Designing a minibinder against a Bacillales PD(D/E)XK endonuclease domain

The surface covered by this binder is built around an exposed β-strand and its neighboring loops, where aromatic and aliphatic side chains lie among charged ones. It belongs to a PD(D/E)XK endonuclease domain-containing protein from Bacillales.

Target sequence: MAHETITKGRHSELLAQTALLANGWSVAEPIAPEPFDLVARAPGTTEWRRIQIKSARVRDDRKDQVVCNARKNNGKPYEISDCDLFIAVLNGEVFMFENREITEYWVGVDLIDTKWTRLSTGIESLKTIESGADN

Starting binder, 67 residues: MSLRERAPDLVDESESVDDGFWGIRTEERDGREIAVVFVAEESEVEAARRYLEERLGDRVIVRSISR

Computed backbone of the complex, before any changes:
């Protein structure tokens, strides 16, 4: 039986990949360890972005602030040379934002869509693309 | 209680810097923890710094994410 912490971390990574695929991104994983978890390319573009996947949580002791901890194991921030974007997974929902070399990112739960980009995890995003092609 | 531990609660209570607080960066230099609070716009930096310093009773470094 898988260790609970490892299983939850892997589940979040799979959700992030699922969300990227659902939104038409190309996705690849490095073969050897890197400071990022994956590279992805937005539909219609040529640039591959280096992405680090993190979990986020709601802090009810902070008036429902959503917090994404983006510290390395040594407590330092991810530098621009480490990754381009973060994906934050919050209770099965997936969000993306730029790496700004900040160790802890904050947003009020009611304002999350104003500061972070939501990535739908449902296959419906691909349906929209196919429907447009039929027009 | 360190700035890193207190600043999120105070930022969450701020009315003058609503959705303008983006997060905090911490680093260690010479055995000391250095913390910087980030806001959305350069024009908000001084107001945010004053707000936080008044509540924390200590000096605070504030920077903007806009560049």
């Amino acid at each position: 039986m898988a260790h609970e912490t490892i299983t939850k971390g892997r589940h979040s990574e799979l959700l992030a990949q699922t969300a990227l695929l659902a939104n038409g991104w190309s996705v690849a994983e490095p073969i050897a360890p890197e400071p990022f978890d994956l590279v992805a390319r937005a539909p219609g573009t040529t640039e591959w972005r280096r992405i680090q996947i993190k979990s986020a949580r709601v802090r009810d002791d902070r008036k429902d602030q959503v917090v994404c901890n983006a510290r390395k194991n040594n407590g330092k921030p991810y530098e621009i040379s480490d990754c381009d974007l973060f994906i934050a997974v919050l209770n099965g929902e997936v969000f993306m934002f730029e790496n700004r070399e900040i160790t802890e990112y904050w947003v009020g739960v009611d304002l999350i869509d104003t500061k972070w980009t939501r990535l739908s995890t449902g296959i419906e995003s691909l349906k929209t693309i196919e429907s447009g092609a039929d027009n | 209680m360190s700035l890193r531990e207190r600043a999120p609660d105070l930022v969450d209570e701020s009315e003058s810097v609503d959705d303008g607080f983006w997060g905090i960066r911490t680093e260690e230099r010479d055995g000391r923890e250095i913390a910087v609070v980030f806001v959305a716009e350069e024009s908000e930096v001084e107001a945010a710094r004053r707000y936080l310093e008044e509540r924390l009773g200590d000096r605070v470094i504030v920077r903007s994410i806009s560049r």

The binder's first strand pairs with the target backbone at Thr103, Glu104 and Trp106. Its first helix lies against target Arg62 and Trp106, and its second reaches Leu111 and Lys115. All complexes described here are models, and every binding outcome is predicted from them rather than measured. Each round makes one mutation in the incumbent, the best binder so far, which is replaced only when a variant ranks better.

1. Phe21Ile, in the loop before the binder's first strand, ranks worse than the starting design. Isoleucine still touches target Trp106 and keeps the backbone hydrogen bond to Lys115, but the salt bridge from binder Asp9 to target Arg62 disappears. A flat ring may fit against the tryptophan better than a branched chain does.

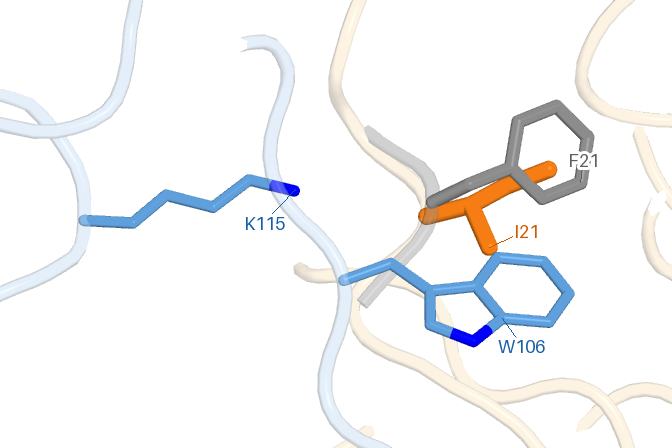
Phe21Ile beside target Trp106 and Lys115, with the old side chain gray, the new one orange and target residues blue. Here and below, any dashes link polar atoms that lie close in one sampled model; the text goes by what most predictions agree on, which may be fewer bonds.

2. Arg25Ala, in the first strand, is strongly disfavored by the calculation. Arginine rests against target Pro77 and donates a hydrogen bond to the backbone of Glu101. A methyl group cannot make that bond, a possible cause, although the variant yields no reliable pose to inspect.

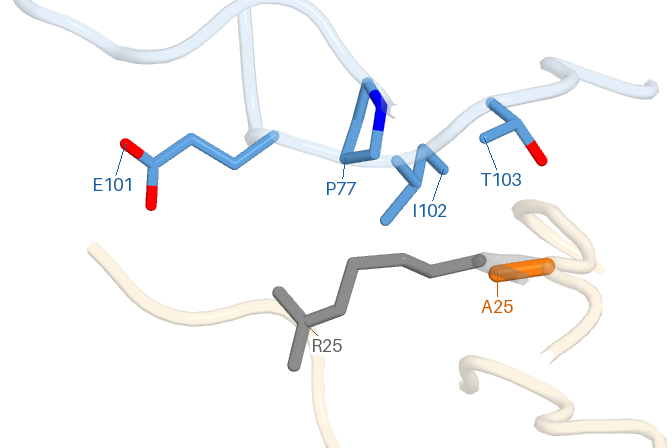
Arg25Ala with target Pro77, Glu101, Ile102 and Thr103.

3. Asp12Phe, in the first helix, ranks better and is carried forward. Aspartate touches target Arg62 and hydrogen-bonds to the Lys63 backbone, whereas phenylalanine spreads across Arg62, Lys63, Gln65 and Trp106. Long polar side chains have hydrocarbon stems, and covering these along with the tryptophan probably outweighs the lost side-chain bond.

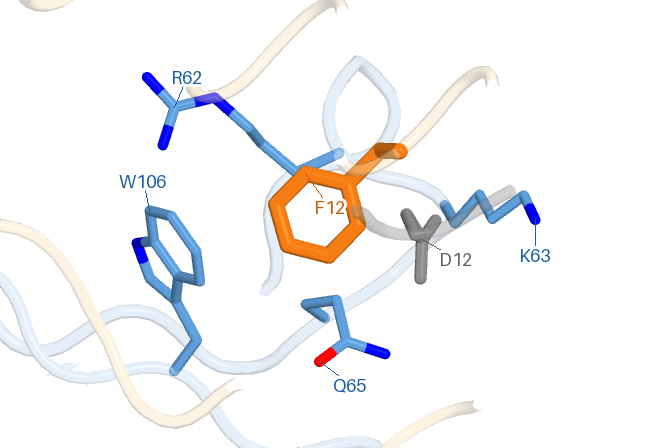
Asp12Phe among target Arg62, Lys63, Gln65 and Trp106.

4. Ile24Leu, in the first strand, leaves the ranking essentially unchanged, so isoleucine stays. Leucine preserves the backbone hydrogen bonds to target Thr103 and Glu104 and the contact with Trp106, while also leaning on Glu104. The main chain seems to do much of the work here, accommodating either isomer.

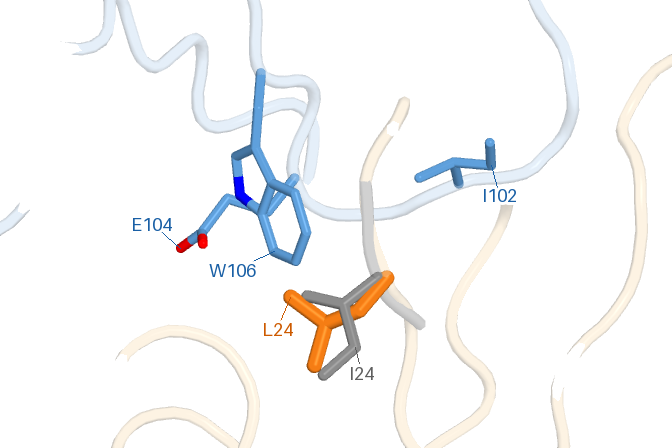
Ile24Leu near target Ile102, Glu104 and Trp106.

5. Ile24Lys is disfavored. The strand pairing survives, but the new positive charge sits near target Arg71, and binder Arg25 shifts from target Pro77 to Thr103. Since neutral leucine is tolerated, charge repulsion is a plausible cause.

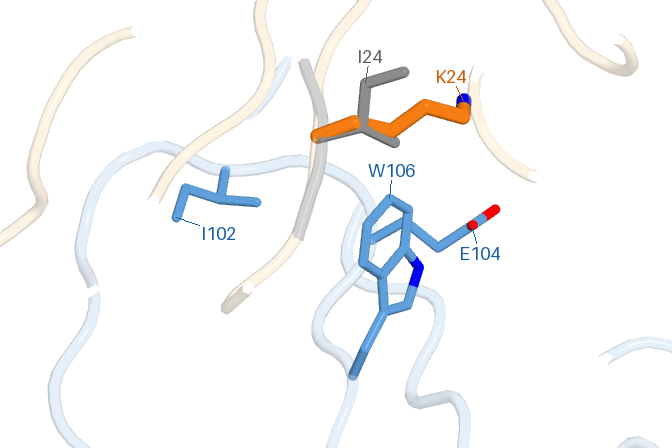
Ile24Lys near target Ile102, Glu104 and Trp106.

6. Arg25Trp ranks far worse than the incumbent. The indole lies against target Pro77, Ile102 and Thr103, but the hydrogen bond to the Glu101 backbone is gone. Taken with alanine, this suggests that bulk cannot substitute for arginine's polar tip.

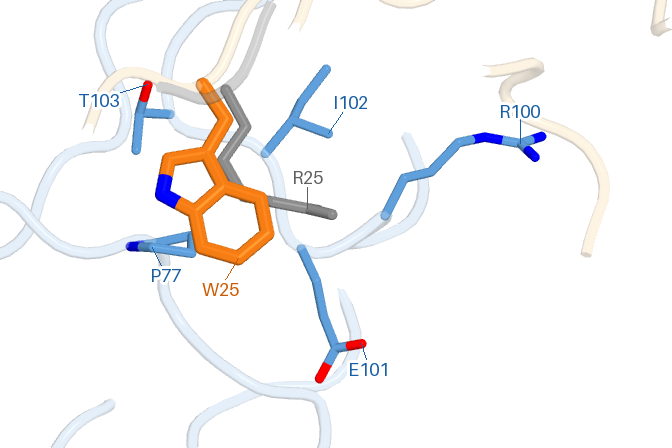
Arg25Trp with target Pro77 and Arg100 through Thr103.

7. Phe21Lys is heavily disfavored. The variant cannot be placed on the target with confidence, so its contacts are unknown. Replacing the ring beside target Trp106 with a flexible cation presumably sacrifices nonpolar packing in an already lysine-rich region.

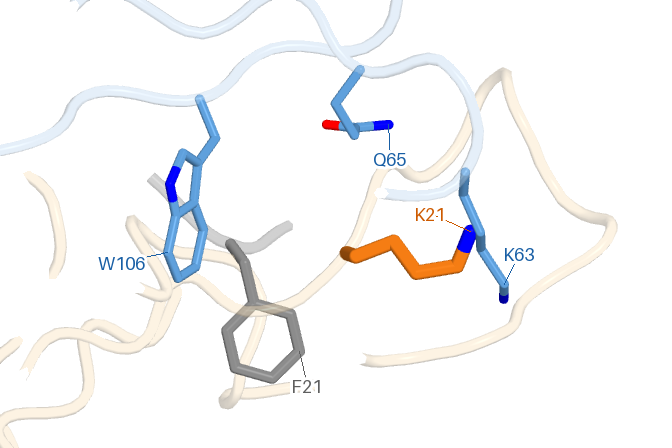
Phe21Lys laid onto the incumbent's pose, with target Lys63, Gln65 and Trp106.

8. Phe38Tyr, in the second strand, ranks worse. Both rings meet target Ile102, so the contacts do not explain the difference. One possibility is that the added hydroxyl loses water without finding a hydrogen-bond partner.

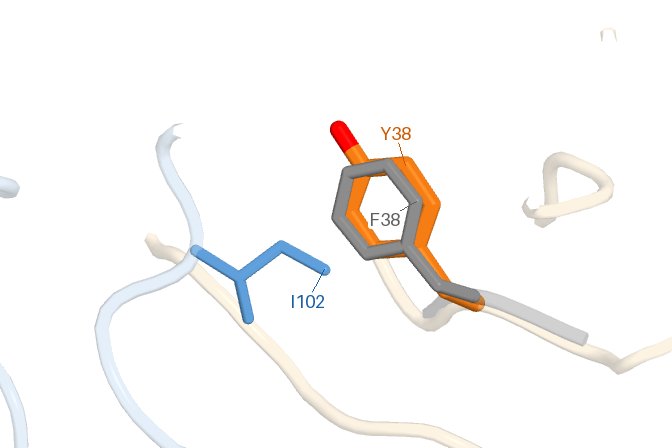
Phe38Tyr beside target Ile102.

9. Trp22Asn, in the first strand, is disfavored by the calculation. Backbone pairing with target Trp106 persists, but the indole's contacts with Arg100 and Lys115 vanish, as does the backbone hydrogen bond from binder Phe21 to target Lys115. These losses may contribute, though contacts also shift at binder Arg25 and Ile65.

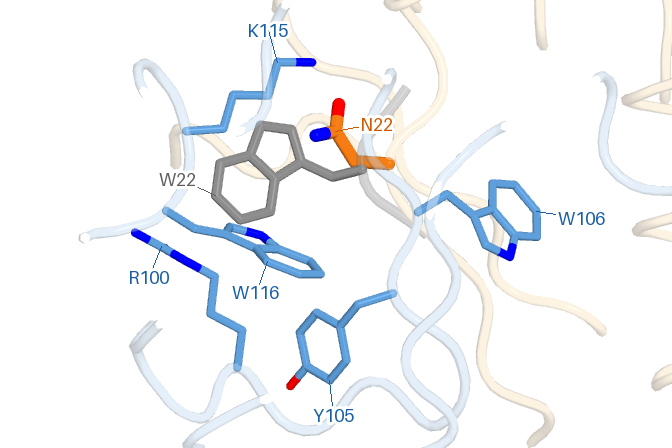
Trp22Asn with target Arg100, Tyr105, Trp106, Lys115 and Trp116.

10. Trp22Gln ranks about level with the incumbent, which keeps its tryptophan. Glutamine gives up the same contacts as asparagine, so those losses alone cannot explain the previous round. Its greater length or better strand propensity may compensate, as may a new contact between binder Ile65 and target Ile102.

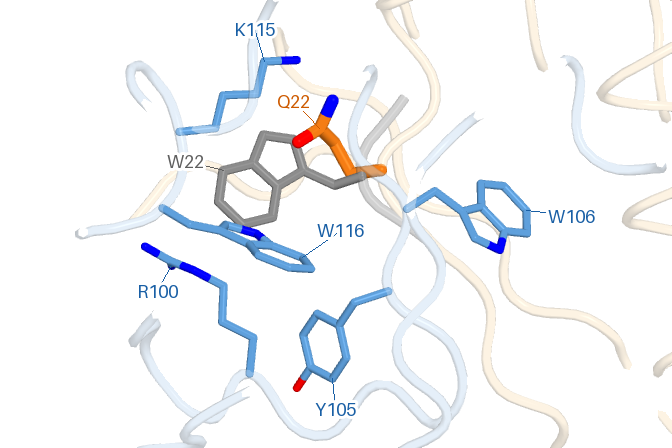
Trp22Gln with target Arg100, Tyr105, Trp106, Lys115 and Trp116.

11. With Arg25Pro, the design ranks far worse. No dependable pose emerges. Like alanine and tryptophan, proline lacks the guanidinium group that reaches the target Glu101 backbone, which may be the shared defect. It also removes a backbone NH and tends to distort strands.

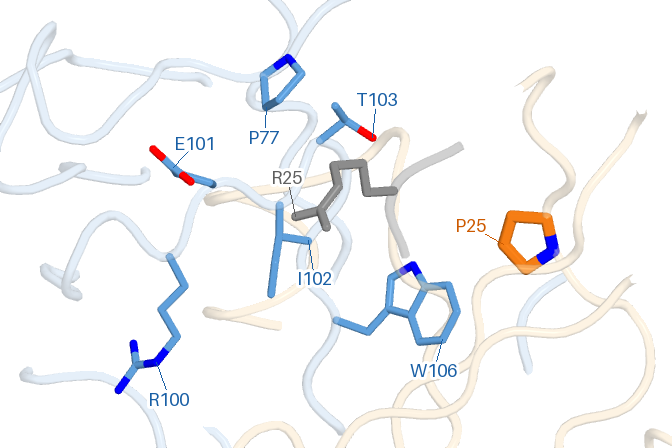
Arg25Pro laid onto the incumbent's pose, with target Pro77, Arg100 through Thr103, and Trp106.

12. Pro8Leu, in the first helix, is favored and joins Asp12Phe in the incumbent. Leucine meets target Arg62 and Trp106 just as proline does, but salt bridges appear from binder Arg4 to target Glu104 and from binder Asp18 to target Lys63. Binder Trp22 trades target Arg100 for Tyr105, while binder Val11 and Ile24 lose touch with Trp106. The gain may come from a resettling of the interface once the helix is free of proline.

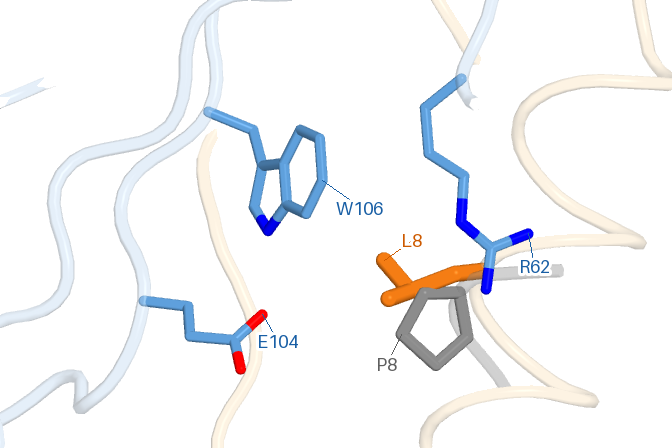
Pro8Leu with target Arg62, Glu104 and Trp106.

13. Ala40Val, in a binder loop, ranks worse. Alanine has no persistent contact with the target, whereas valine reaches Lys115. That added contact does not account for the result; perhaps the branched side chain crowds its own loop.

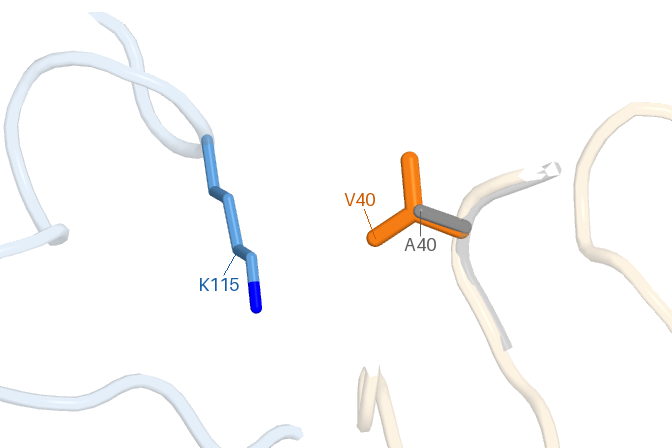
Ala40Val beside target Lys115.

14. Ile65Val, in a loop near the binder's C-terminus, is strongly disfavored. Valine still touches target Arg100, but the backbone hydrogen bond to that residue is lost. Isoleucine's extra carbon may help position the loop, though the penalty is large for so small a visible change.

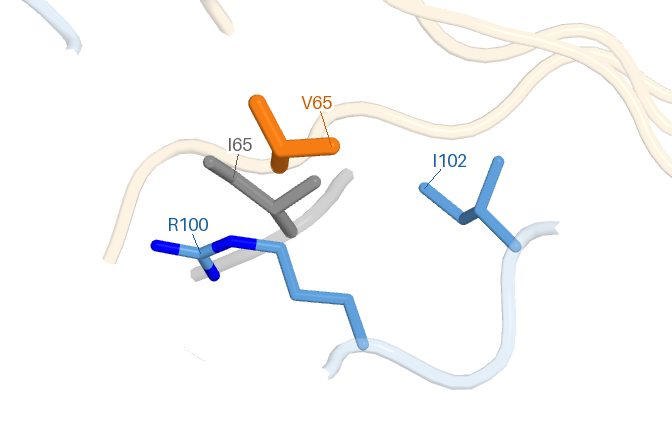
Ile65Val near target Arg100 and Ile102.

15. Phe21Trp ranks far worse. The larger ring stays against target Trp106, but the backbone hydrogen bond to Lys115 goes. Despite some gains elsewhere, binder Asp9 loses its salt bridge to target Arg62, and binder Phe12 and Trp22 part from target Gln65 and Trp116, respectively. Together with isoleucine and lysine, this points to a site fitted to phenylalanine's size and shape.

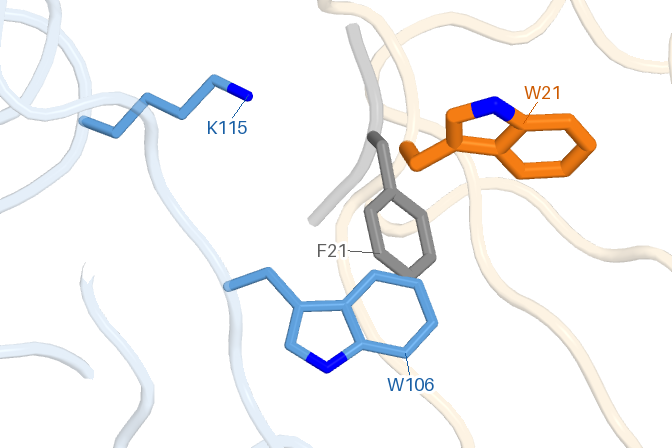
Phe21Trp beside target Trp106 and Lys115.

16. Phe12Val is disfavored by the calculation. Phenylalanine spans target Arg62, Lys63, Gln65 and Trp106 and, in this incumbent, makes a backbone hydrogen bond to Lys63. Valine retains only the Arg62 contact, suggesting that the position needs reach as well as hydrophobicity.

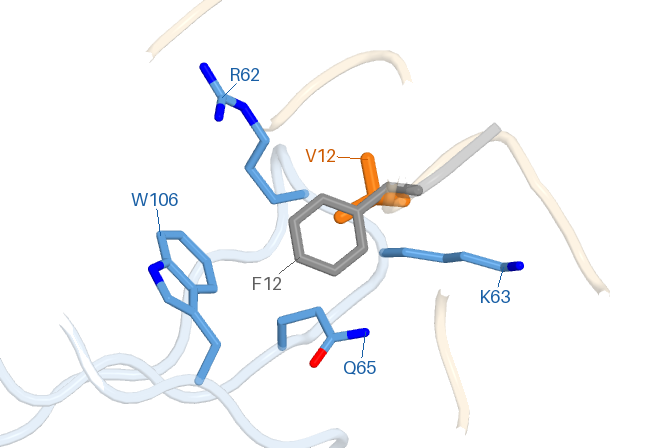
Phe12Val among target Arg62, Lys63, Gln65 and Trp106.

17. Asp18Met, in the second helix, ranks better and is kept. The salt bridge to target Lys63 gives way to methionine lying along Lys63 and Gln65, while binder Phe12 ceases to touch Lys63. Exposed salt bridges compete with water and often contribute little, so covering these side chains may be worth more.

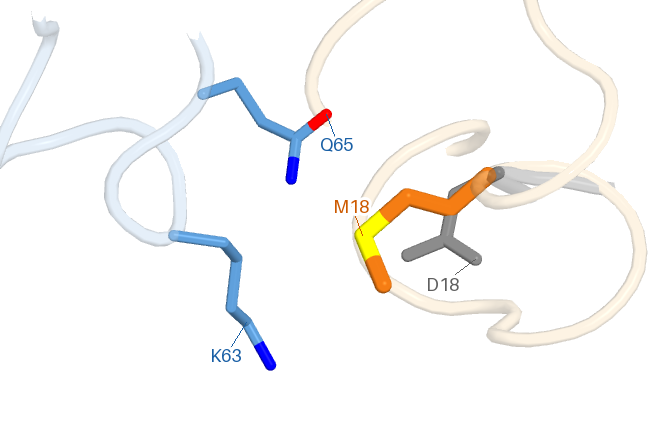
Asp18Met beside target Lys63 and Gln65.

The best design overall is Pro8Leu/Asp12Phe/Asp18Met. It ranks far better than the start in predicted binding, and its interface is modeled with confidence.

Final sequence: MSLRERALDLVFESESVMDGFWGIRTEERDGREIAVVFVAEESEVEAARRYLEERLGDRVIVRSISR

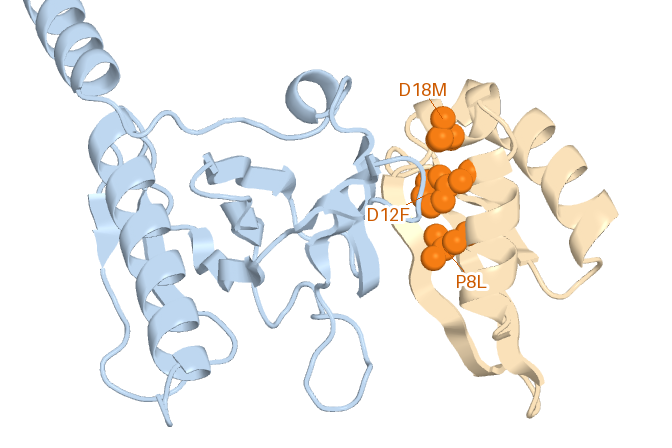
The final complex, with the target pale blue, the binder pale orange and the side chains of Pro8Leu/Asp12Phe/Asp18Met as orange spheres.

For this target, the predictions favor a binder that pairs its backbone with the exposed strand through positions 22 and 24, then covers target Trp106, Arg62, Lys63 and Gln65 with nonpolar side chains: leucine at 8, phenylalanine at 12 and 21, and methionine at 18. Along the target loop from Arg100 to Ile102, they prefer binder Arg25, with its hydrogen bond to the backbone, alongside Phe38 and Ile65. Salt bridges from binder Arg4 and Asp9 accompany this arrangement, though neither is tested directly.

The calculation tolerates glutamine at binder position 22 and leucine at 24. It disfavors asparagine at 22, lysine at 24 near target Arg71, shorter side chains at 12 and 65, a hydroxyl at 38, valine at 40, and every replacement tried for Phe21 or Arg25.